An aspartate near the end of a helix stood out on the target, a glutaredoxin from Actinomycetes, because the CDR2 loop of the starting nanobody surrounded it with hydrogen bonds. Every structure and binding outcome described here was computed, and none was measured in an assay.

Target sequence: MAEGVRGAVLVTLSDREDAEELAEQLLEQGYEPCLVHRDMLAGEDDAEDVDWVIEVHTGPHGGPAVFDEPHLAALAEDYGGFAAAE

Starting nanobody: QVQLQESGGGLVQPGGSLRLSCAASGFTIGSYLLRWYRQAPGEEREFVAFIGLSGGTTNYADSVKGRFTISRDNGKNTLYLQMNSLKPEDTAVYFCVARDGRGERSWGQGTQVTVSS

Here is the predicted structure of the unmutated complex.
Amino acid sequence: MAEGVRGAVLVTLSDREDAEELAEQLLEQGYEPCLVHRDMLAGEDDAEDVDWVIEVHTGPHGGPAVFDEPHLAALAEDYGGFAAAE
Amino acid sequence: QVQLQESGGGLVQPGGSLRLSCAASGFTIGSYLLRWYRQAPGEEREFVAFIGLSGGTTNYADSVKGRFTISRDNGKNTLYLQMNSLKPEDTAVYFCVARDGRGERSWGQGTQVTVSS
Repeated sequence: MAEGVRGAVLVTLSDREDAEELAEQLLEQGYEPCLVHRDMLAGEDDAEDVDWVIEVHTGPHGGPAVFDEPHLAALAEDYGGFAAAE
Repeated sequence: QVQLQESGGGLVQPGGSLRLSCAASGFTIGSYLLRWYRQAPGEEREFVAFIGLSGGTTNYADSVKGRFTISRDNGKNTLYLQMNSLKPEDTAVYFCVARDGRGERSWGQGTQVTVSS
């Protein structure tokens, strides 16, 4: 197991369909994305946009996703969202 | 008024090509995520292609990969779909869709593409 290689990148988008599409694209690129809805903001009285978060822990070559942060950020930005290392 | 108008559809033989255009008025497409969808009679609307804000990210349905190319020309406020190696299965009404980062969608009226001998 890859011990001590935690270095996730969180990609945040405001639209569910965009997030699902980007997660599928990441799967095709060899990532293992995990889509999570930030329920407190999206499902309740939030006056802001709904937050959908794609958690990416590893890159296509098995290393931490944070090493791919520039690529993940560029994809997120092209979908109108953002990426942040965790 | 946000409006999208598709054009360029028509009748074409299998193996042929068409270029669809989607002209935007009432807004500037530069801040919008742009997609093409299609719908054949009796079927659900199907995703065809996506192009991101910068144009650097594109995505295609598997059924059209390698044959269709989405592009945007923000200076002409227009989205394009170049369709090559057309097949009868591509027969459908094609719609362009513009969506801002907040999830608001504007749909065009559609343009008919018919691929038939």

That aspartate was Asp78, numbering sequentially along each chain and using no antibody scheme. Beside it, target Tyr79 lay against binder Leu33 and Phe50. The target's acidic Asp15, Glu17, Asp18, Glu21 and Glu28 paired with the binder's arginines and lysine. Each mutant was compared with the template, the best design up to that point.

The first mutant combined Asn59Tyr in CDR2 with Arg99Lys in CDR3, and predicted binding was stronger. Asn59 had hydrogen bonded to target Glu21 and touched Gln25, whereas the longer tyrosine lay along both and reached Glu28 with a hydrogen bond. Lys99 preserved the salt bridges to target Asp15 and Asp18. The tyrosine's reach may have helped, but neither mutation was tested alone. Both entered the template.

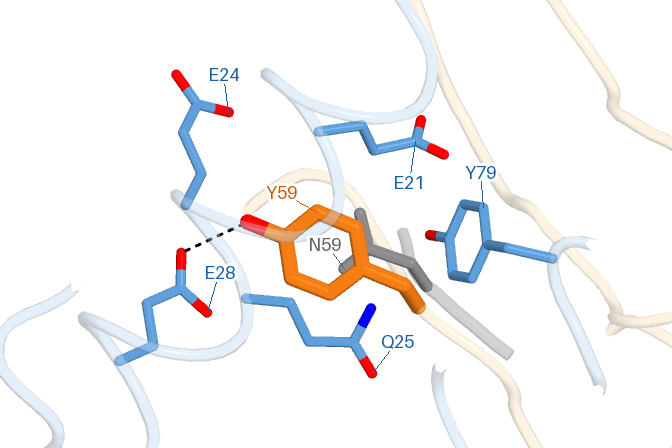
Asn59Tyr is shown with the old side chain in gray, the new in orange, and target residues including Glu21, Gln25 and Glu28 in blue. Each close-up shows one of several predicted models, with close polar atoms joined by dashes; only those that persist from model to model count as bonds in the text.

Leu53Phe with Tyr59Arg, both in CDR2, made predicted binding far weaker. No reliable complex emerged, so the new contacts were unknown. Arginine might seem suited to the target glutamates around binder Tyr59, but added positive charge did not ensure a gain.

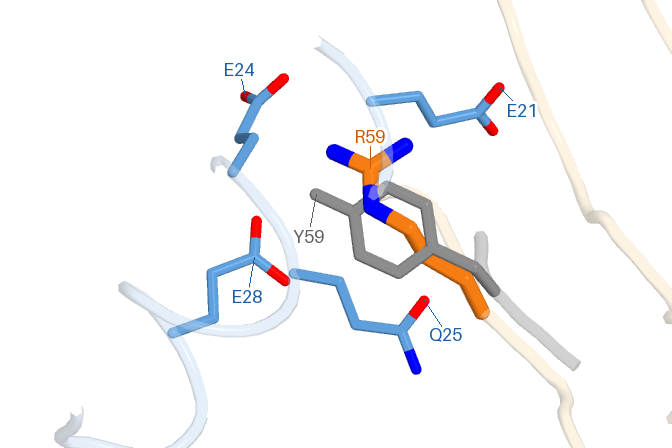
Tyr59Arg is shown near target Glu21, Gln25 and Glu28.

Pairing Leu53Phe with its loop neighbor Gly55Asp also gave far weaker predicted binding, without a dependable structure. Gly55 had grazed target Asp78, so an aspartate there might have been repelled, although the phenylalanine could equally have been responsible.

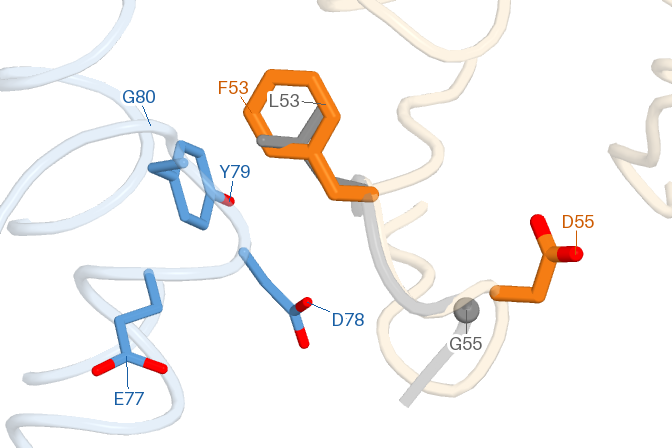
Leu53Phe and Gly55Asp appear beside target Glu77 through Gly80.

Leu53Tyr alone weakened predicted binding. The tyrosine retained leucine's backbone hydrogen bonds and packing with target Asp78 and also touched Gly80. These contacts did not explain the loss, though an aromatic ring may have fitted the loop less comfortably.

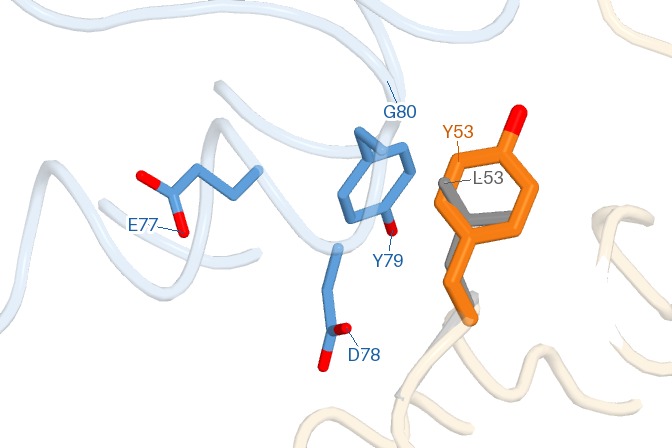
Leu53Tyr appears beside target Asp78, Tyr79 and Gly80.

With Leu33Arg in CDR1 and Tyr59Leu, predicted binding fell sharply, and the binder could not be placed with confidence. Arginine put a charge where leucine had rested on target Tyr79, while Leu59 lacked the hydroxyl that had bonded to target Glu28. Either change could have been costly.

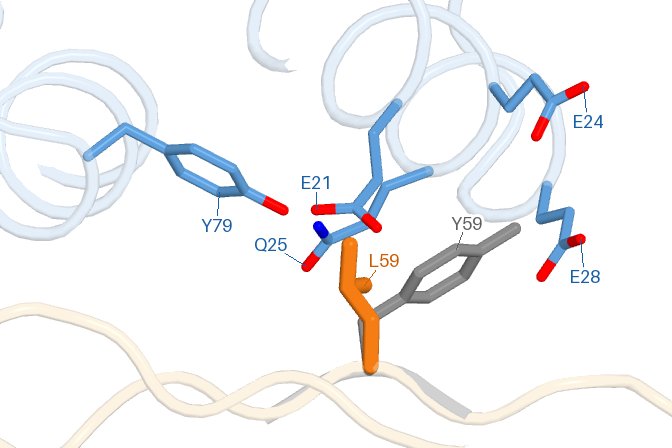
Tyr59Leu is laid onto the template's pose near target Glu21, Gln25 and Glu28.

Leu33Tyr together with Gly52Asn in CDR2 was predicted to bind far more weakly and yielded no trustworthy arrangement. Gly52 had sat at the edge of target Asp78, where the loop may have had little room for a side chain, but this pair could not separate the two effects.

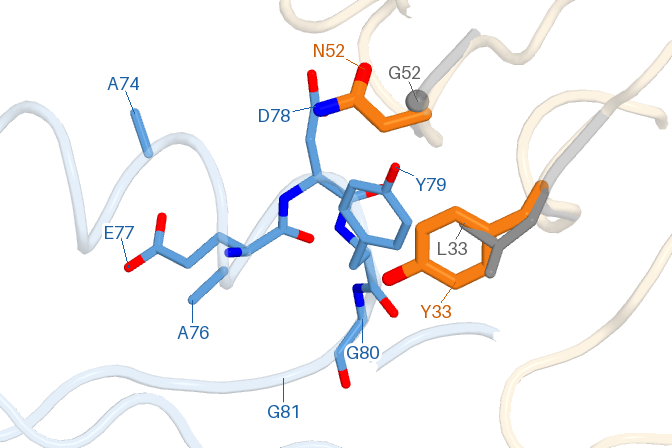
Leu33Tyr and Gly52Asn are laid onto the template's pose near target Asp78 and Tyr79.

The mutant carrying Arg35Ala in CDR1 and Leu53Ile had far weaker predicted binding. Its geometry was uncertain, but alanine could not have replaced the arginine's salt bridges to target Asp18 and Glu21.

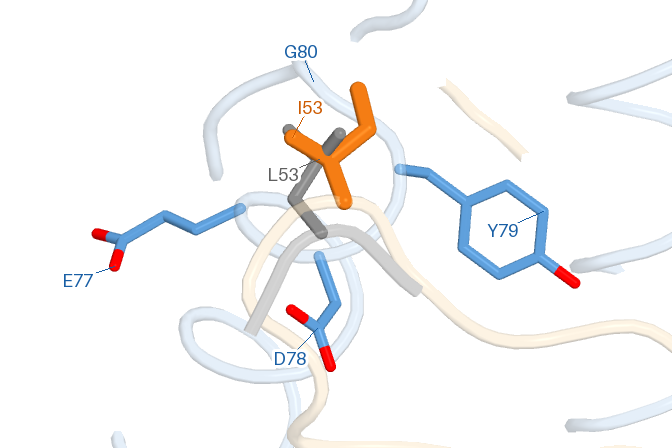
Leu53Ile is laid onto the template's pose beside target Glu77 through Gly80.

Arg35Asn with Arg105Tyr in CDR3 likewise left predicted binding far weaker and the complex unresolved. Arg105 had paired with target Glu17, so both mutations removed a positive partner of the same acidic helix, a plausible cause of the loss.

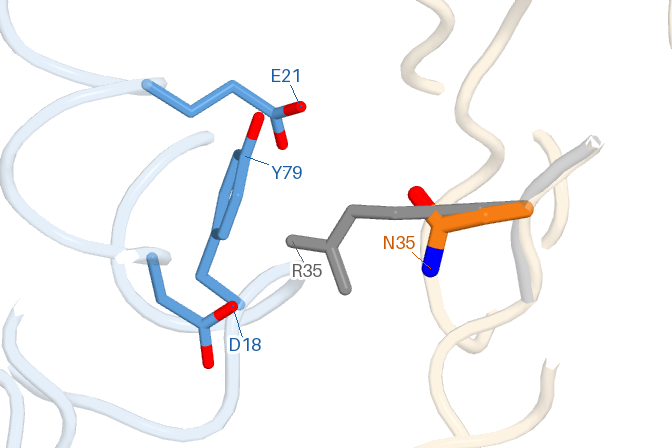
Arg35Asn is laid onto the template's pose near target Asp18, Glu21 and Tyr79.

Leu53Lys and Thr57Tyr, both in CDR2, greatly weakened predicted binding, and no convincing placement was found. Thr57 had nestled against target Leu75 while hydrogen bonding to Asp78. Tyrosine carries its hydroxyl much farther from the backbone and probably could not have done the same.

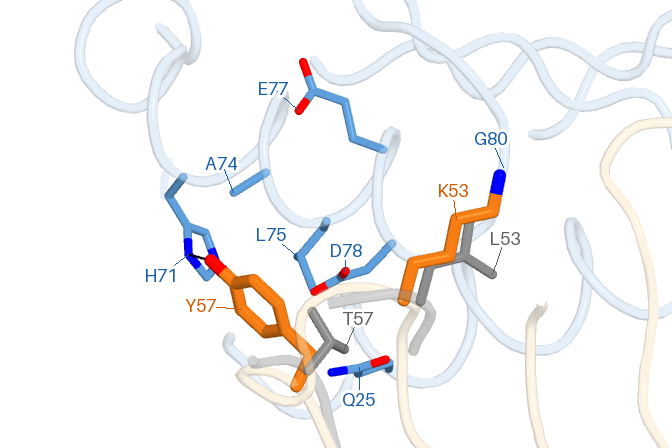
Thr57Tyr and Leu53Lys are shown with target residues including Leu75 and Asp78.

When Ser54Tyr and Gly55Leu were introduced into the same loop, predicted binding was far weaker. Ser54 had hydrogen bonded to target Asp78. Two bulky side chains may have crowded this turn, although there was no reliable structure to confirm it.

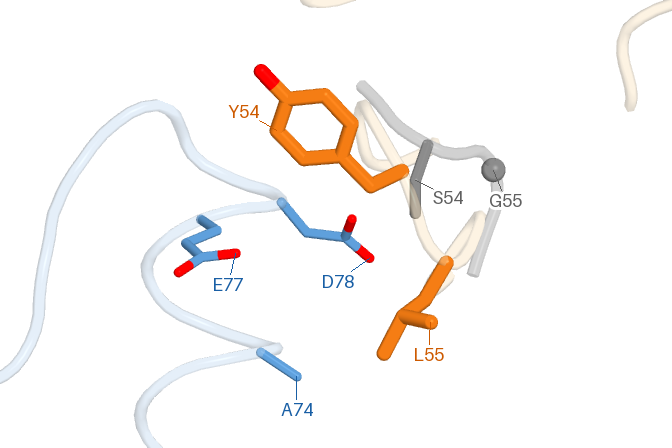
Ser54Tyr and Gly55Leu appear near target Ala74, Glu77 and Asp78.

Combining Leu33Tyr with Leu53Ile strengthened predicted binding. Tyr33 kept the contact with target Tyr79 and added packing and a hydrogen bond to Asp18, a setting that suits a ring with a polar tip. Ile53 held target Asp78 as leucine had. Elsewhere, the backbone of binder Gly101 gained a hydrogen bond to target Ser14, while that of binder Gly56 lost its bond to Asp78. Both mutations joined the template. In hindsight, Gly52Asn and Arg35Ala became the likelier causes of the earlier losses in which these two had taken part.

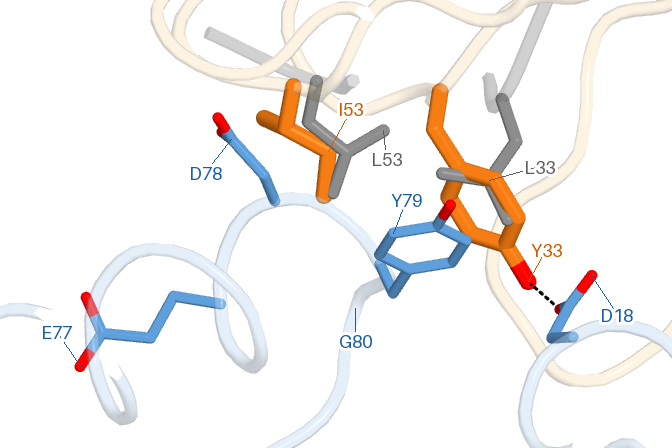
Leu33Tyr and Leu53Ile are shown with target residues including Asp18, Asp78 and Tyr79.

Ile53Arg with Tyr59Leu produced far weaker predicted binding. Arg53 added a hydrogen bond to the backbone of target Glu77, but Leu59 touched only target Glu21, giving up Gln25 and Glu28. Binder Lys65 also lost its salt bridge to Glu28. Releasing that end of the helix probably outweighed the new bond.

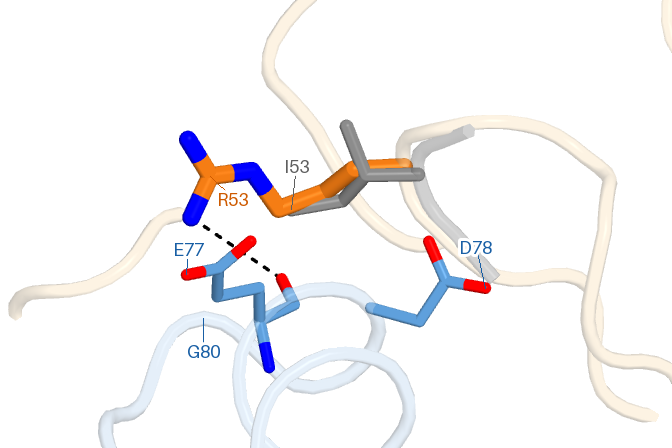
Ile53Arg appears beside target Glu77, Asp78 and Gly80.

After Tyr33Phe and Ile53Val, predicted binding was weaker. Val53 made the same contacts as isoleucine, while Phe33 still lay against target Asp18 and Tyr79 but lost the hydrogen bond. This suggested that the hydroxyl mattered, although the smaller valine may have contributed.

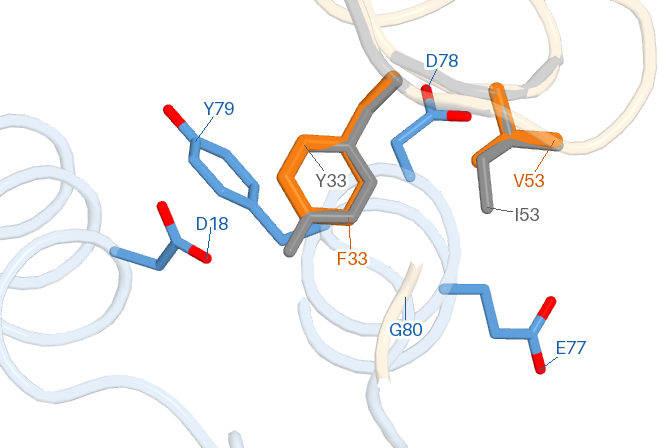
Tyr33Phe and Ile53Val are shown near target Asp18, Asp78 and Tyr79.

Gly56Pro in CDR2 and Arg102Tyr in CDR3 together weakened predicted binding greatly. Position 102 only brushed the target before and after. Pro56 pressed against target Asp78, and binder Ser54 lost a hydrogen bond to that residue, hinting that the rigid proline had disturbed the turn.

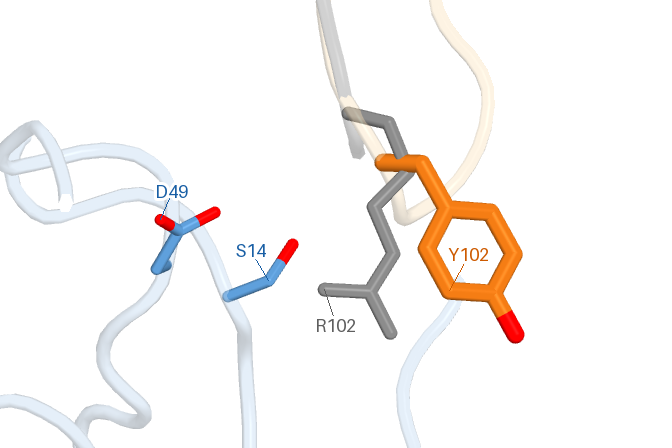
Arg102Tyr appears near target Ser14 and Asp49.

For Gly56Ser with Lys99Leu, predicted binding was far weaker, and the binder's position was uncertain. Leucine could not have maintained the lysine's salt bridges to target Asp15 and Asp18, though replacing the flexible Gly56 may also have carried a cost.

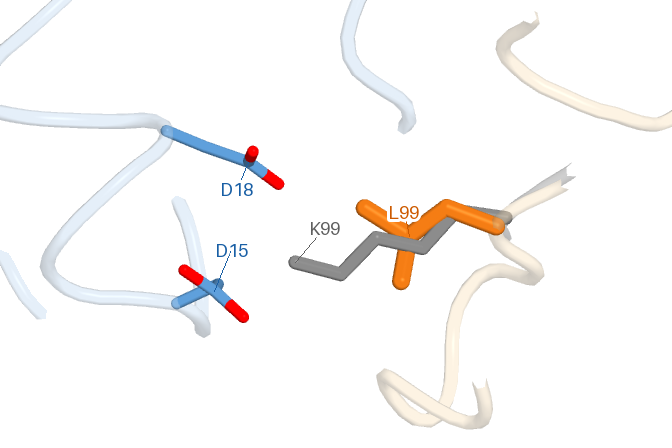
Lys99Leu is laid onto the template's pose near target Asp15 and Asp18.

The CDR2 pair Phe50Met and Ile53Asn gave much weaker predicted binding. Met50 still met target Tyr79, Asn53 added a hydrogen bond to the backbone of target Glu77, and binder Arg105 gained a salt bridge to target Asp15. The contacts therefore offered no explanation, though the aromatic ring or the nonpolar isoleucine may have been missed.

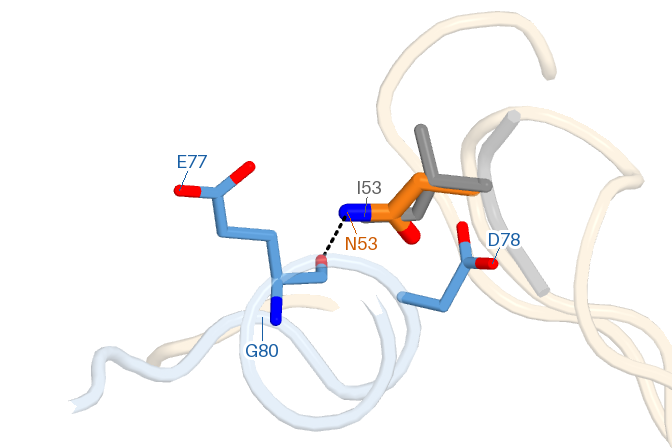
Ile53Asn is shown beside target Glu77, Asp78 and Gly80.

Gly103Asn alone, in CDR3, made predicted binding stronger and was carried into the template. Neither residue made steady contact with the target. However, binder Arg102 gained a salt bridge to target Asp51, and binder Arg105 gained one to target Asp15. Replacing glycine may have favored a loop shape that presented these arginines better.

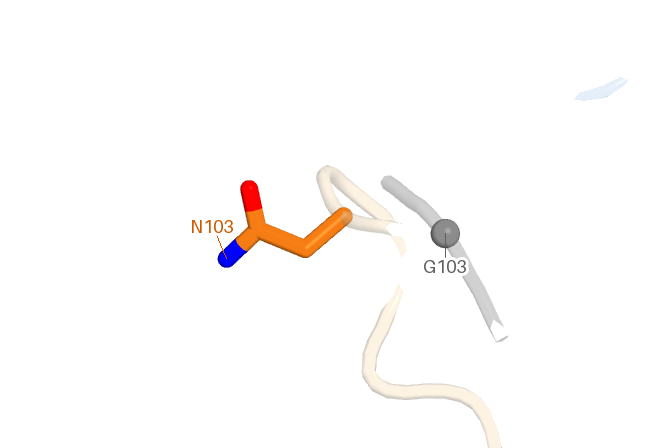
Gly103Asn is shown with no target residue close enough to be drawn.

Gly55Ser in CDR2 with Gly101His in CDR3 led to far weaker predicted binding. Ser55 formed new hydrogen bonds to target Asp78, but His101 lost the glycine's backbone bond to target Ser14, and binder Arg105 parted from target Asp15. Disruption of CDR3 may have outweighed any benefit in CDR2.

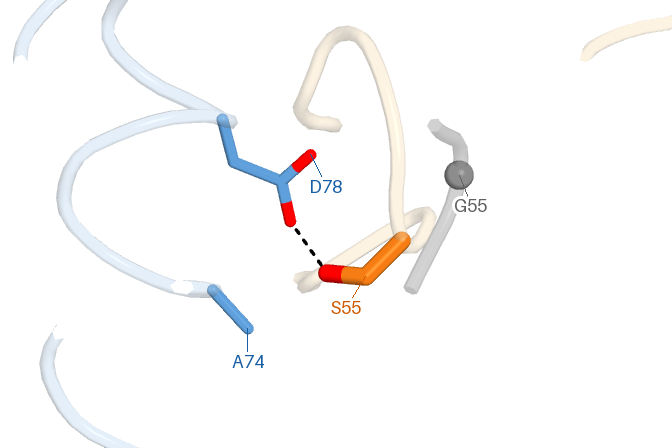
Gly55Ser appears near target Ala74 and Asp78, with the template laid onto the mutant's pose.

The best design thus carried Leu33Tyr, Leu53Ile, Asn59Tyr, Arg99Lys and Gly103Asn. Its interface was modelled with confidence, and its predicted binding was far stronger than that of the starting nanobody.

Final nanobody: QVQLQESGGGLVQPGGSLRLSCAASGFTIGSYYLRWYRQAPGEEREFVAFIGISGGTTYYADSVKGRFTISRDNGKNTLYLQMNSLKPEDTAVYFCVAKDGRNERSWGQGTQVTVSS

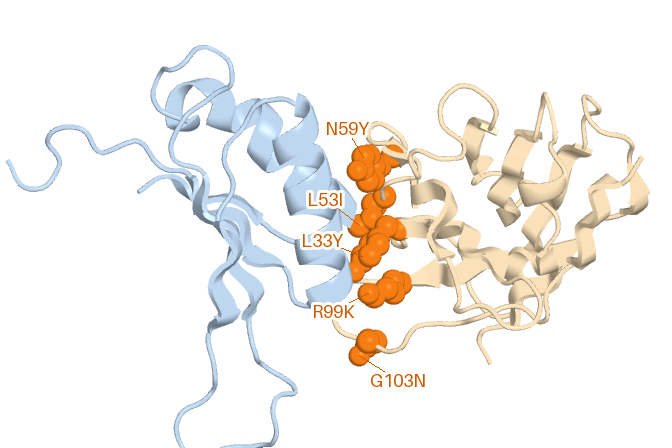
The whole final complex shows the target in pale blue, the binder in pale orange, and side chains that differ from the start as orange spheres.

Overall, the predictions favored a binder that met this acidic surface with well-placed positive charges: Arg35 for target Asp18 and Glu21, Lys99 for target Asp15 and Asp18, and Lys65, Arg102 and Arg105 around them. They favored tyrosines at binder positions 33 and 59, where a ring could pack while its hydroxyl reached target Asp18 or Glu28, and they retained binder Phe50 against target Tyr79. Around target Asp78, the preferred loop was compact, with aliphatic Ile53 and small polar Ser54 and Thr57. Binder Asn103 appeared to help indirectly.

The changes to avoid, judged mostly from paired mutations, were removing the charge at binder position 35 or 99, placing aromatic or polar side chains at 53, enlarging 54 or 57, and replacing the glycines at 52, 55, 56 or 101. An extra hydrogen bond did not strengthen predicted binding when established contacts were lost elsewhere.